# Designing a minibinder for a bacterial response regulatory domain

The target is a bacterial response regulatory domain-containing protein.

Target sequence: MVLADDQQDIREFIGFALERAGYEVATAAEGAQALALLSSRPADLLITDLFMLGQQGFETIARCKAKFPETKIIVISAGNVPGMPHDFLAAVELLGVAATLRKPFDEDTLLATVRKVLSPG

Starting binder: SNEELKRLRRRIENGPIPSPEMKRFLMNIVDFIEKFMKEYGEDDPIAKAMIKTLTIFFKAFAQ

Computed backbone of the complex, before any changes:
């Protein structure tokens, strides 16, 4: 899977938790890197921060859905930023992402979400 | 459509969005959607979904 987040401590927390659970994780600090990783080695999952470097998370979601339609997407975000609407992540679900996660979250919530998204129907 | 996006751009530029950073965020998304529609067509399902999402963002931030 590919993990895109511009915050190093978040990227390390998520990456470590997923690797410990047995997933192969490629990390990116920005959207262009995430899309390049998907081009070189197709993945079943992209986990991306919505506000990565401003609007790049939004662009990455759109590009991933257009170029890699088989790749499922989990969006993470600090959904209670001052001045932000509480339902911001719900609006992102209109883009057809597989799940949304609001920061902060623990390892158990992360892994349960990933297992549900990757579960065969 | 392209007309719907042009109307939304005007509303974001002139609307009551108190945060300059949030206005810039929304305007950058408008620019991206225009580019995306030029590449994939105005009727592309992802482009339509982005316009709906952006409309909801604008209504939420203009409150």
């Amino acid at each position: 899977m590919v993990l895109a987040d511009d915050q190093q401590d978040i990227r390390e927390f998520i990456g470590f938790a997923l690797e410990r659970a047995g997933y192969e994780v490629a990390t990116a600090a920005e959207g262009a890197q995430a899309l390049a990783l998907l081009s070189s080695r197709p993945a079943d999952l992209l986990i991306t921060d919505l506000f990565m470097l401003g609007q790049q998370g939004f662009e990455t979601i759109a590009r991933c859905k257009a170029k890699f339609p088989e790749t499922k997407i989990i969006v993470i975000s600090a959904g209670n930023v001052p001045g932000m609407p509480h339902d911001f992540l719900a609006a992102v679900e209109l883009l057809g992402v597989a799940a949304t996660l609001r920061k902060p979250f623990d390892e158990d919530t992360l892994l349960a979400t990933v297992r549900k998204v990757l579960s065969p129907g | 459509s392209n007309e719907e996006l042009k109307r939304l751009r005007r509303r974001i530029e002139n609307g009551p969005i108190p945060s300059p950073e949030m206005k810039r965020f929304l305007m950058n998304i408008v620019d991206f959607i225009e580019k995306f529609m030029k590449e994939y067509g105005e009727d592309d399902p992802i482009a339509k979904a982005m316009i709906k999402t952006l409309t909801i963002f604008f209504k939420a931030f203009a409150q």

Every structure and binding outcome here is a prediction, with no experimental measurements behind it.

1. Q: What's the call on F25W/M50S in the binder: keep, cut or indifferent? A: Keep; predicted binding improves. On the binder's second helix, F25 lay against target F51, G54 and Q55, while the larger W25 meets the hydrophobic loop residues L50 and F51. On the third helix, shrinking M50 to serine gives up target A62 and L95 but retains F58. Either mutation could be responsible, and both carry forward.

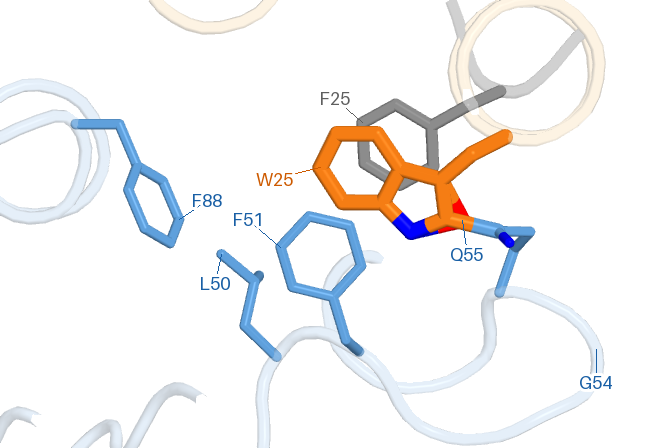
F25W beside target L50, F51, G54 and Q55, with the old side chain gray, the new one orange and target residues blue. Dashes in these pictures mark polar contacts in a single prediction; only those that persist from model to model count as bonds in the text.

2. Q: Is the N28G variant likely to gain or lose affinity? A: It is predicted to gain. Binder N28 had no stable contact in the running best, and glycine only grazes target Q55. Nearby, however, binder W25 now rests on target G54 and hydrogen-bonds to its backbone. Removing the side chain may let the tryptophan settle. N28G stays.

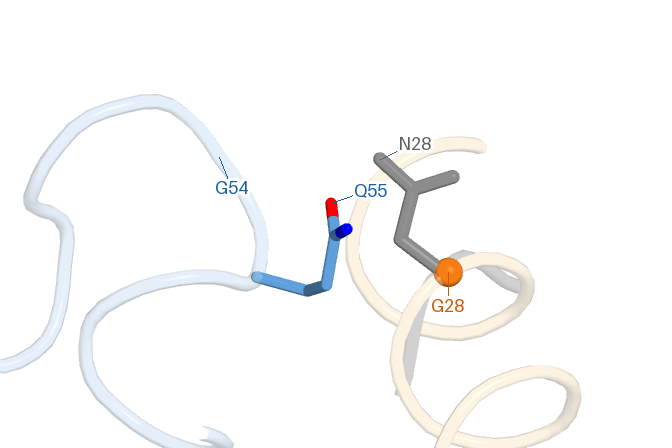
N28G with target G54 and Q55.

3. Q: Before F32W/K35F goes on the order sheet, does it hurt binding? A: Yes, predicted binding suffers badly. Binder W32 covers the same target helix residues as F32: F58, E59, A62 and R63. K35F removes a positive charge near target R63, but the phenylalanine hardly reaches it, and binder E39 loses its salt bridge to that arginine. The lost bridge or the bulkier ring could explain the drop.

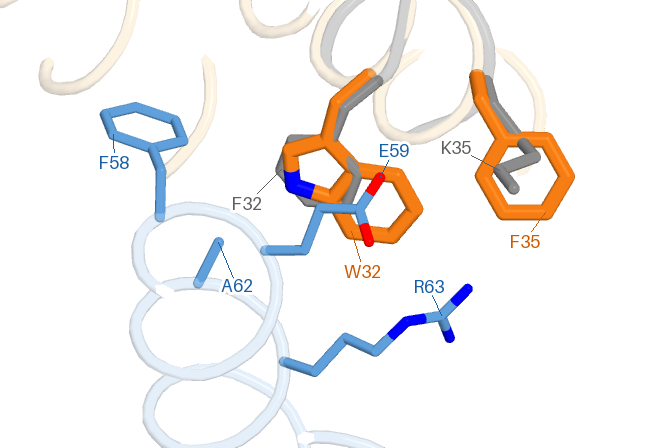
F32W/K35F with target F58, E59, A62 and R63.

4. Q: Does the F32L/F61M variant outperform the running best? A: No, it is predicted to fall far short, and the model cannot place it reliably on the target. Binder F32 lay along the target helix from F58 to R63, and binder F61 touched target M84. Both replacements are hydrophobic, so flat aromatic shape may matter at one or both sites.

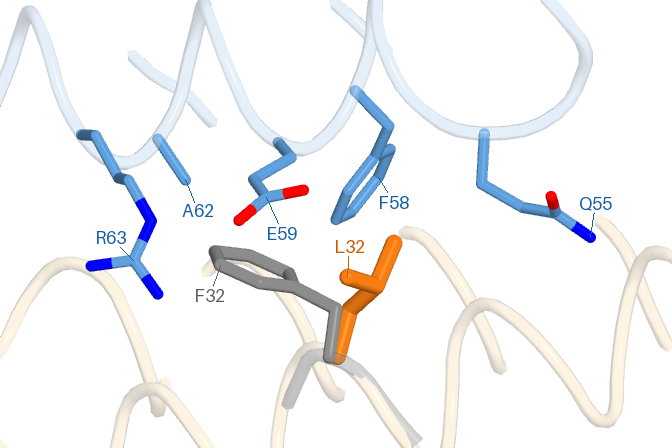
F32L with target Q55, F58, E59, A62 and R63.

5. Q: Would the A60S variant bind less well than the running best? A: No, about as well in the prediction. Near the binder's C-terminus, serine keeps alanine's contact with target P85 and adds a hydrogen bond to target D87. Such a bond may only replace one with water. The running best keeps A60.

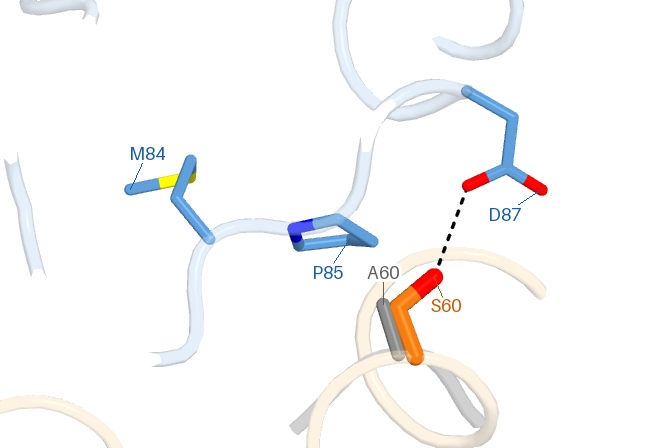
A60S with target M84, P85 and D87.

6. Q: Keep, cut or indifferent on F32Y/Y40F? A: Cut; predicted binding worsens sharply. Binder Y32 touches the same target residues as F32, and binder F40 retains target A66 while adding K67. These contacts don't explain the loss. Partly burying a new hydroxyl at position 32 could be costly, but the two mutations aren't separated here.

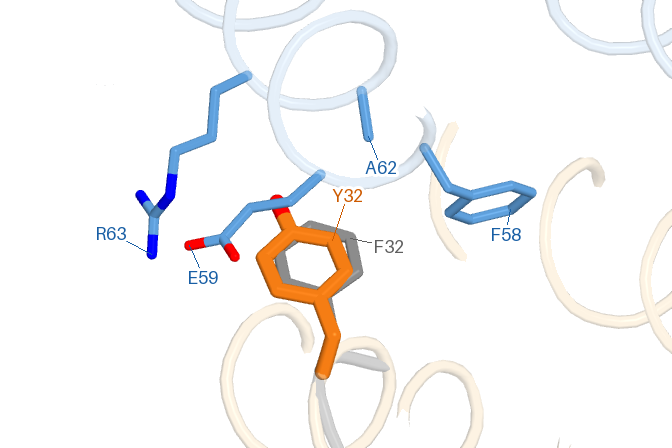
F32Y with target F58, E59, A62 and R63.

7. Q: Should we expect F36Y/A60D to gain or lose affinity? A: Expect it to lose. Binder F36 sat against target A62 and A66, while tyrosine keeps only A66. Binder A60 rested on target P85, whereas aspartate merely brushes P85 and F88. Both mutations bring polar groups to nonpolar contacts, so either may contribute.

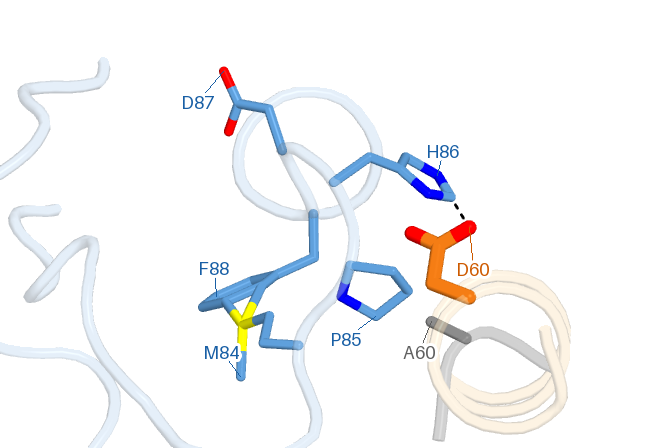
A60D with target M84, P85, H86, D87 and F88.

8. Q: If we order T53V, does binding suffer? A: No, it is predicted to be essentially neutral. Binder T53 touches target F58 and A91 and hydrogen-bonds to the A91 backbone. The similarly shaped valine loses that bond but adds target L94 and L95. Extra hydrophobic contact plausibly offsets the loss, and T53 stays.

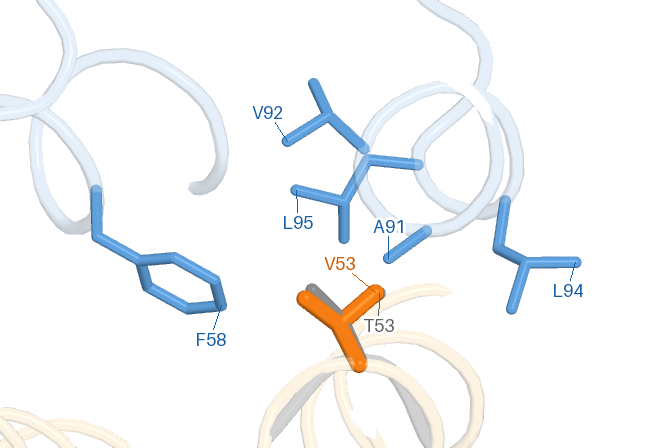
T53V with target F58, A91, V92, L94 and L95.

9. Q: Is it fair to say W25L beats the running best? A: No, its predicted binding is weaker. Leucine touches target F51, G54 and Q55, but loses L50 and cannot make tryptophan's hydrogen bond to the G54 backbone. Binder F57 picks up target F51, apparently without making up the difference. This site seems to reward a broad ring with a hydrogen-bond donor, so W25 remains.

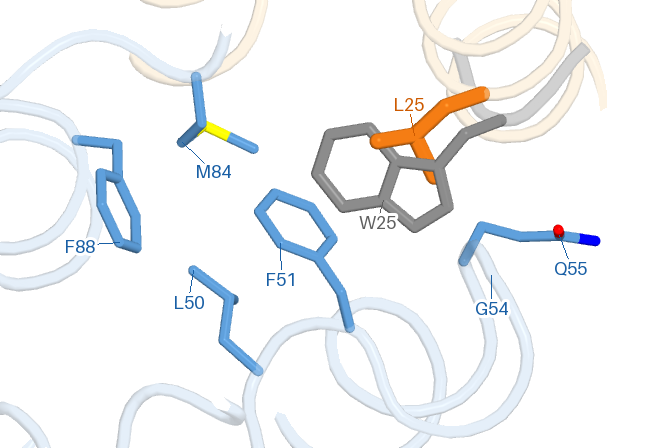
W25L with target L50, F51, G54, Q55, M84 and F88.

10. Q: Would F57M bind less well than the running best? A: No, the modelled binding is comparable. Binder F57 contacts target F58, F88, A91 and V92. Methionine keeps the two aromatics and lets go of the others, while binder F61 gains target F88. A flexible hydrophobic chain seems adequate in this setting, but it isn't adopted.

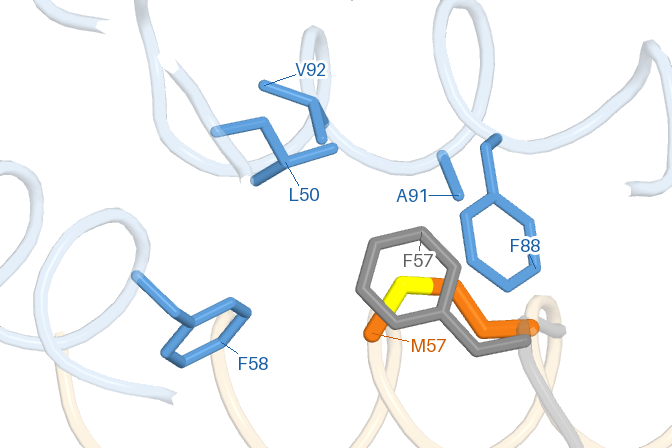
F57M with target L50, F58, F88, A91 and V92.

11. Q: What's the call on I29V/D44H? A: Keep; computed binding improves. The smaller binder V29 retains target F58 and adds Q55. In the binder's loop, D44 had no lasting contact, and histidine just skims target A66. Elsewhere, binder W25 gains target F58, while binder F57 leaves F58 and gains target L50 and M84. This repacking may underlie the gain, though neither mutation can be credited alone. Both join the running best.

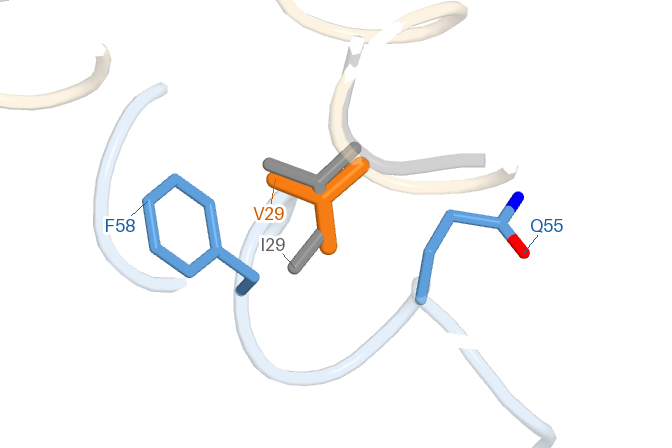
I29V with target Q55 and F58.

12. Q: Is T53V/F57M likely to gain or lose affinity? A: It is predicted to lose. Binder V53 adds target L94 but gives up the bond to the A91 backbone. Binder M57 trades target L50, M84, A91 and V92 for F51, P85 and F88, and binder V29 slips off target Q55. Each mutation was neutral alone, but before I29V/D44H. Either their costs accumulate, or the repacked interface is less forgiving.

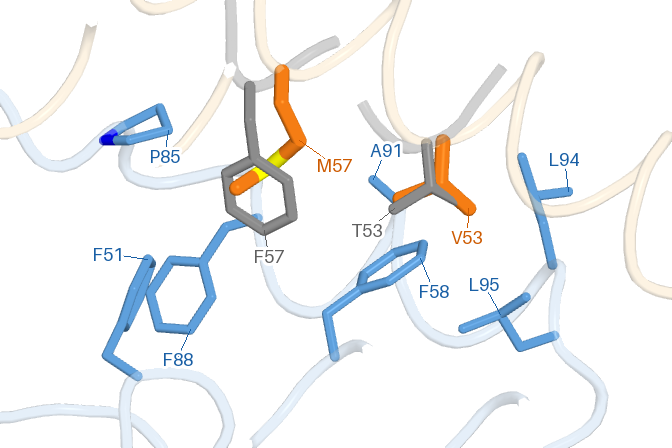
T53V/F57M with target F51, F58, P85, F88, A91, L94 and L95.

13. Q: Before we order Y40E, does it hurt binding? A: No, the prediction hardly moves. Binder Y40 leans on target A66, whereas glutamate finds no stable partner, even with target R63 and K67 in the area. The ring's contact seems to contribute little. With no gain either, Y40 stays.

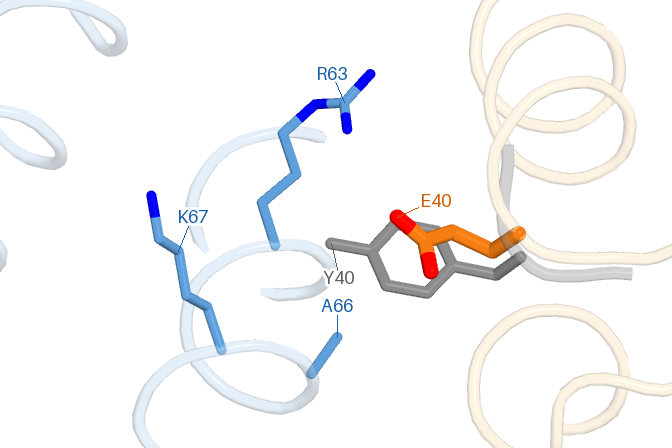
Y40E with target R63, A66 and K67.

14. Q: Does F36Y on its own outperform the running best? A: No, it is predicted to bind far more weakly. Binder F36 sits against target A66, while tyrosine only brushes A66 and R63. The sole chemical difference is a hydroxyl, which may fit poorly against this small nonpolar patch. That also suggests F36Y contributed to the loss in variant 7.

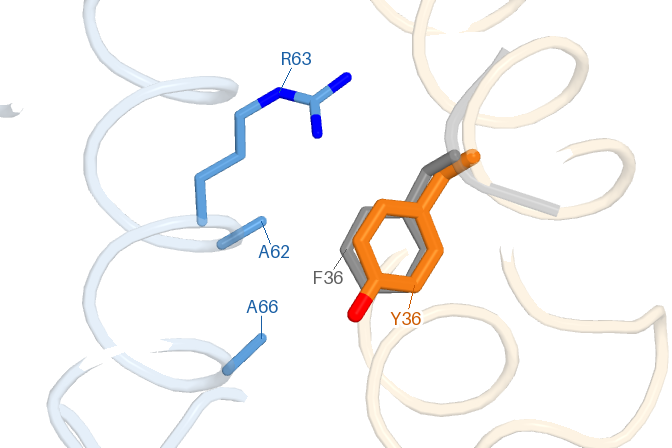
F36Y with target A62, R63 and A66.

15. Q: Would H44F/A49M bind less well than the running best? A: No, it is expected to bind about as well. Binder F44 makes fuller contact with target A66 than histidine did, and binder M49 reaches target L94 in place of alanine's L95. Binder F36 also gains target A62 and R63. More contact evidently needn't improve the prediction, and neither mutation is retained.

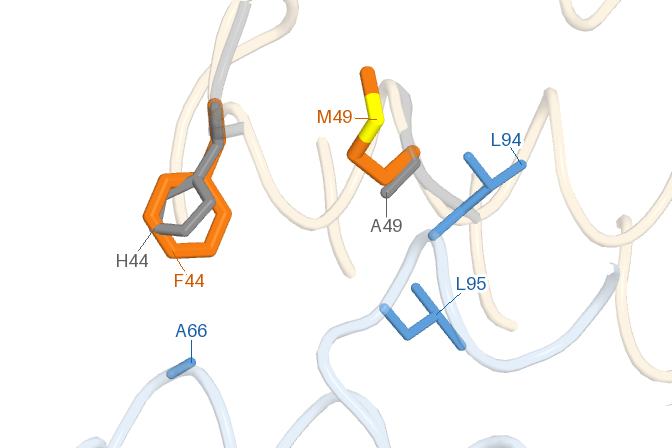
H44F/A49M with target A66, L94 and L95.

16. Q: Keep, cut or indifferent on F32N/F61V? A: Cut; predicted binding falls steeply, and no dependable bound arrangement emerges. Binder F32 covered target F58, E59, A62 and R63, while binder F61 met the target loop at V81, G83 and M84. Polar asparagine and short valine probably cannot replace those rings. As in variant 4, their separate effects are unknown.

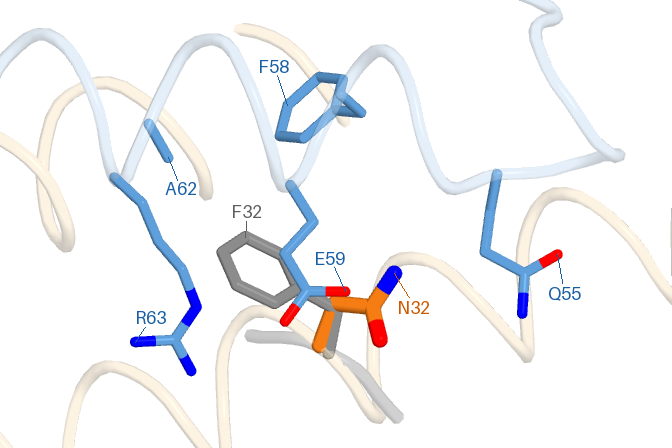
F32N with target Q55, F58, E59, A62 and R63.

The best design overall is variant 11, carrying F25W/N28G/I29V/D44H/M50S. It is predicted to bind far better than the start, with a confidently modelled interface.

Final binder: SNEELKRLRRRIENGPIPSPEMKRWLMGVVDFIEKFMKEYGEDHPIAKASIKTLTIFFKAFAQ

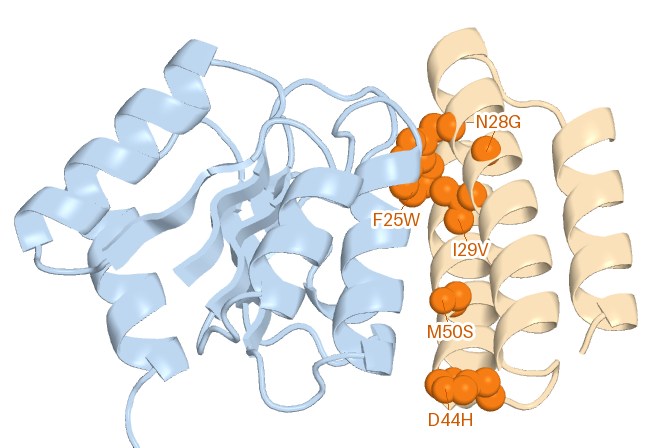
The final complex, with the target pale blue, the binder pale orange and side chains that differ from the start as orange spheres.

So what does this target want? The predictions favor a largely hydrophobic face around target F58, which binder W25, V29, F32, S50 and T53 all touch. They prefer tryptophan at binder position 25, covering target L50 and F51 and bonding to the G54 backbone, with glycine nearby at 28. The smaller V29 and S50 suit this face too, although each arrived with another mutation.

Along the target helix, the predictions favor binder F32 and F36, with E39 placed to pair with target R63. Tyrosine at 36 is the clearest thing to avoid. Every variant that replaced F32 also fared much worse, though each included a second mutation. On the binder's third helix, the safest predicted choices are T53 bonding to target A91, F57 against target L50, M84, A91 and V92, and F61 on the target loop from V81 to M84. Avoid replacing F32 and F61 together, or combining T53V with F57M. Binder positions 40, 44 and 49 appear more forgiving, as does serine at 60, but extra contacts there bring no predicted gain.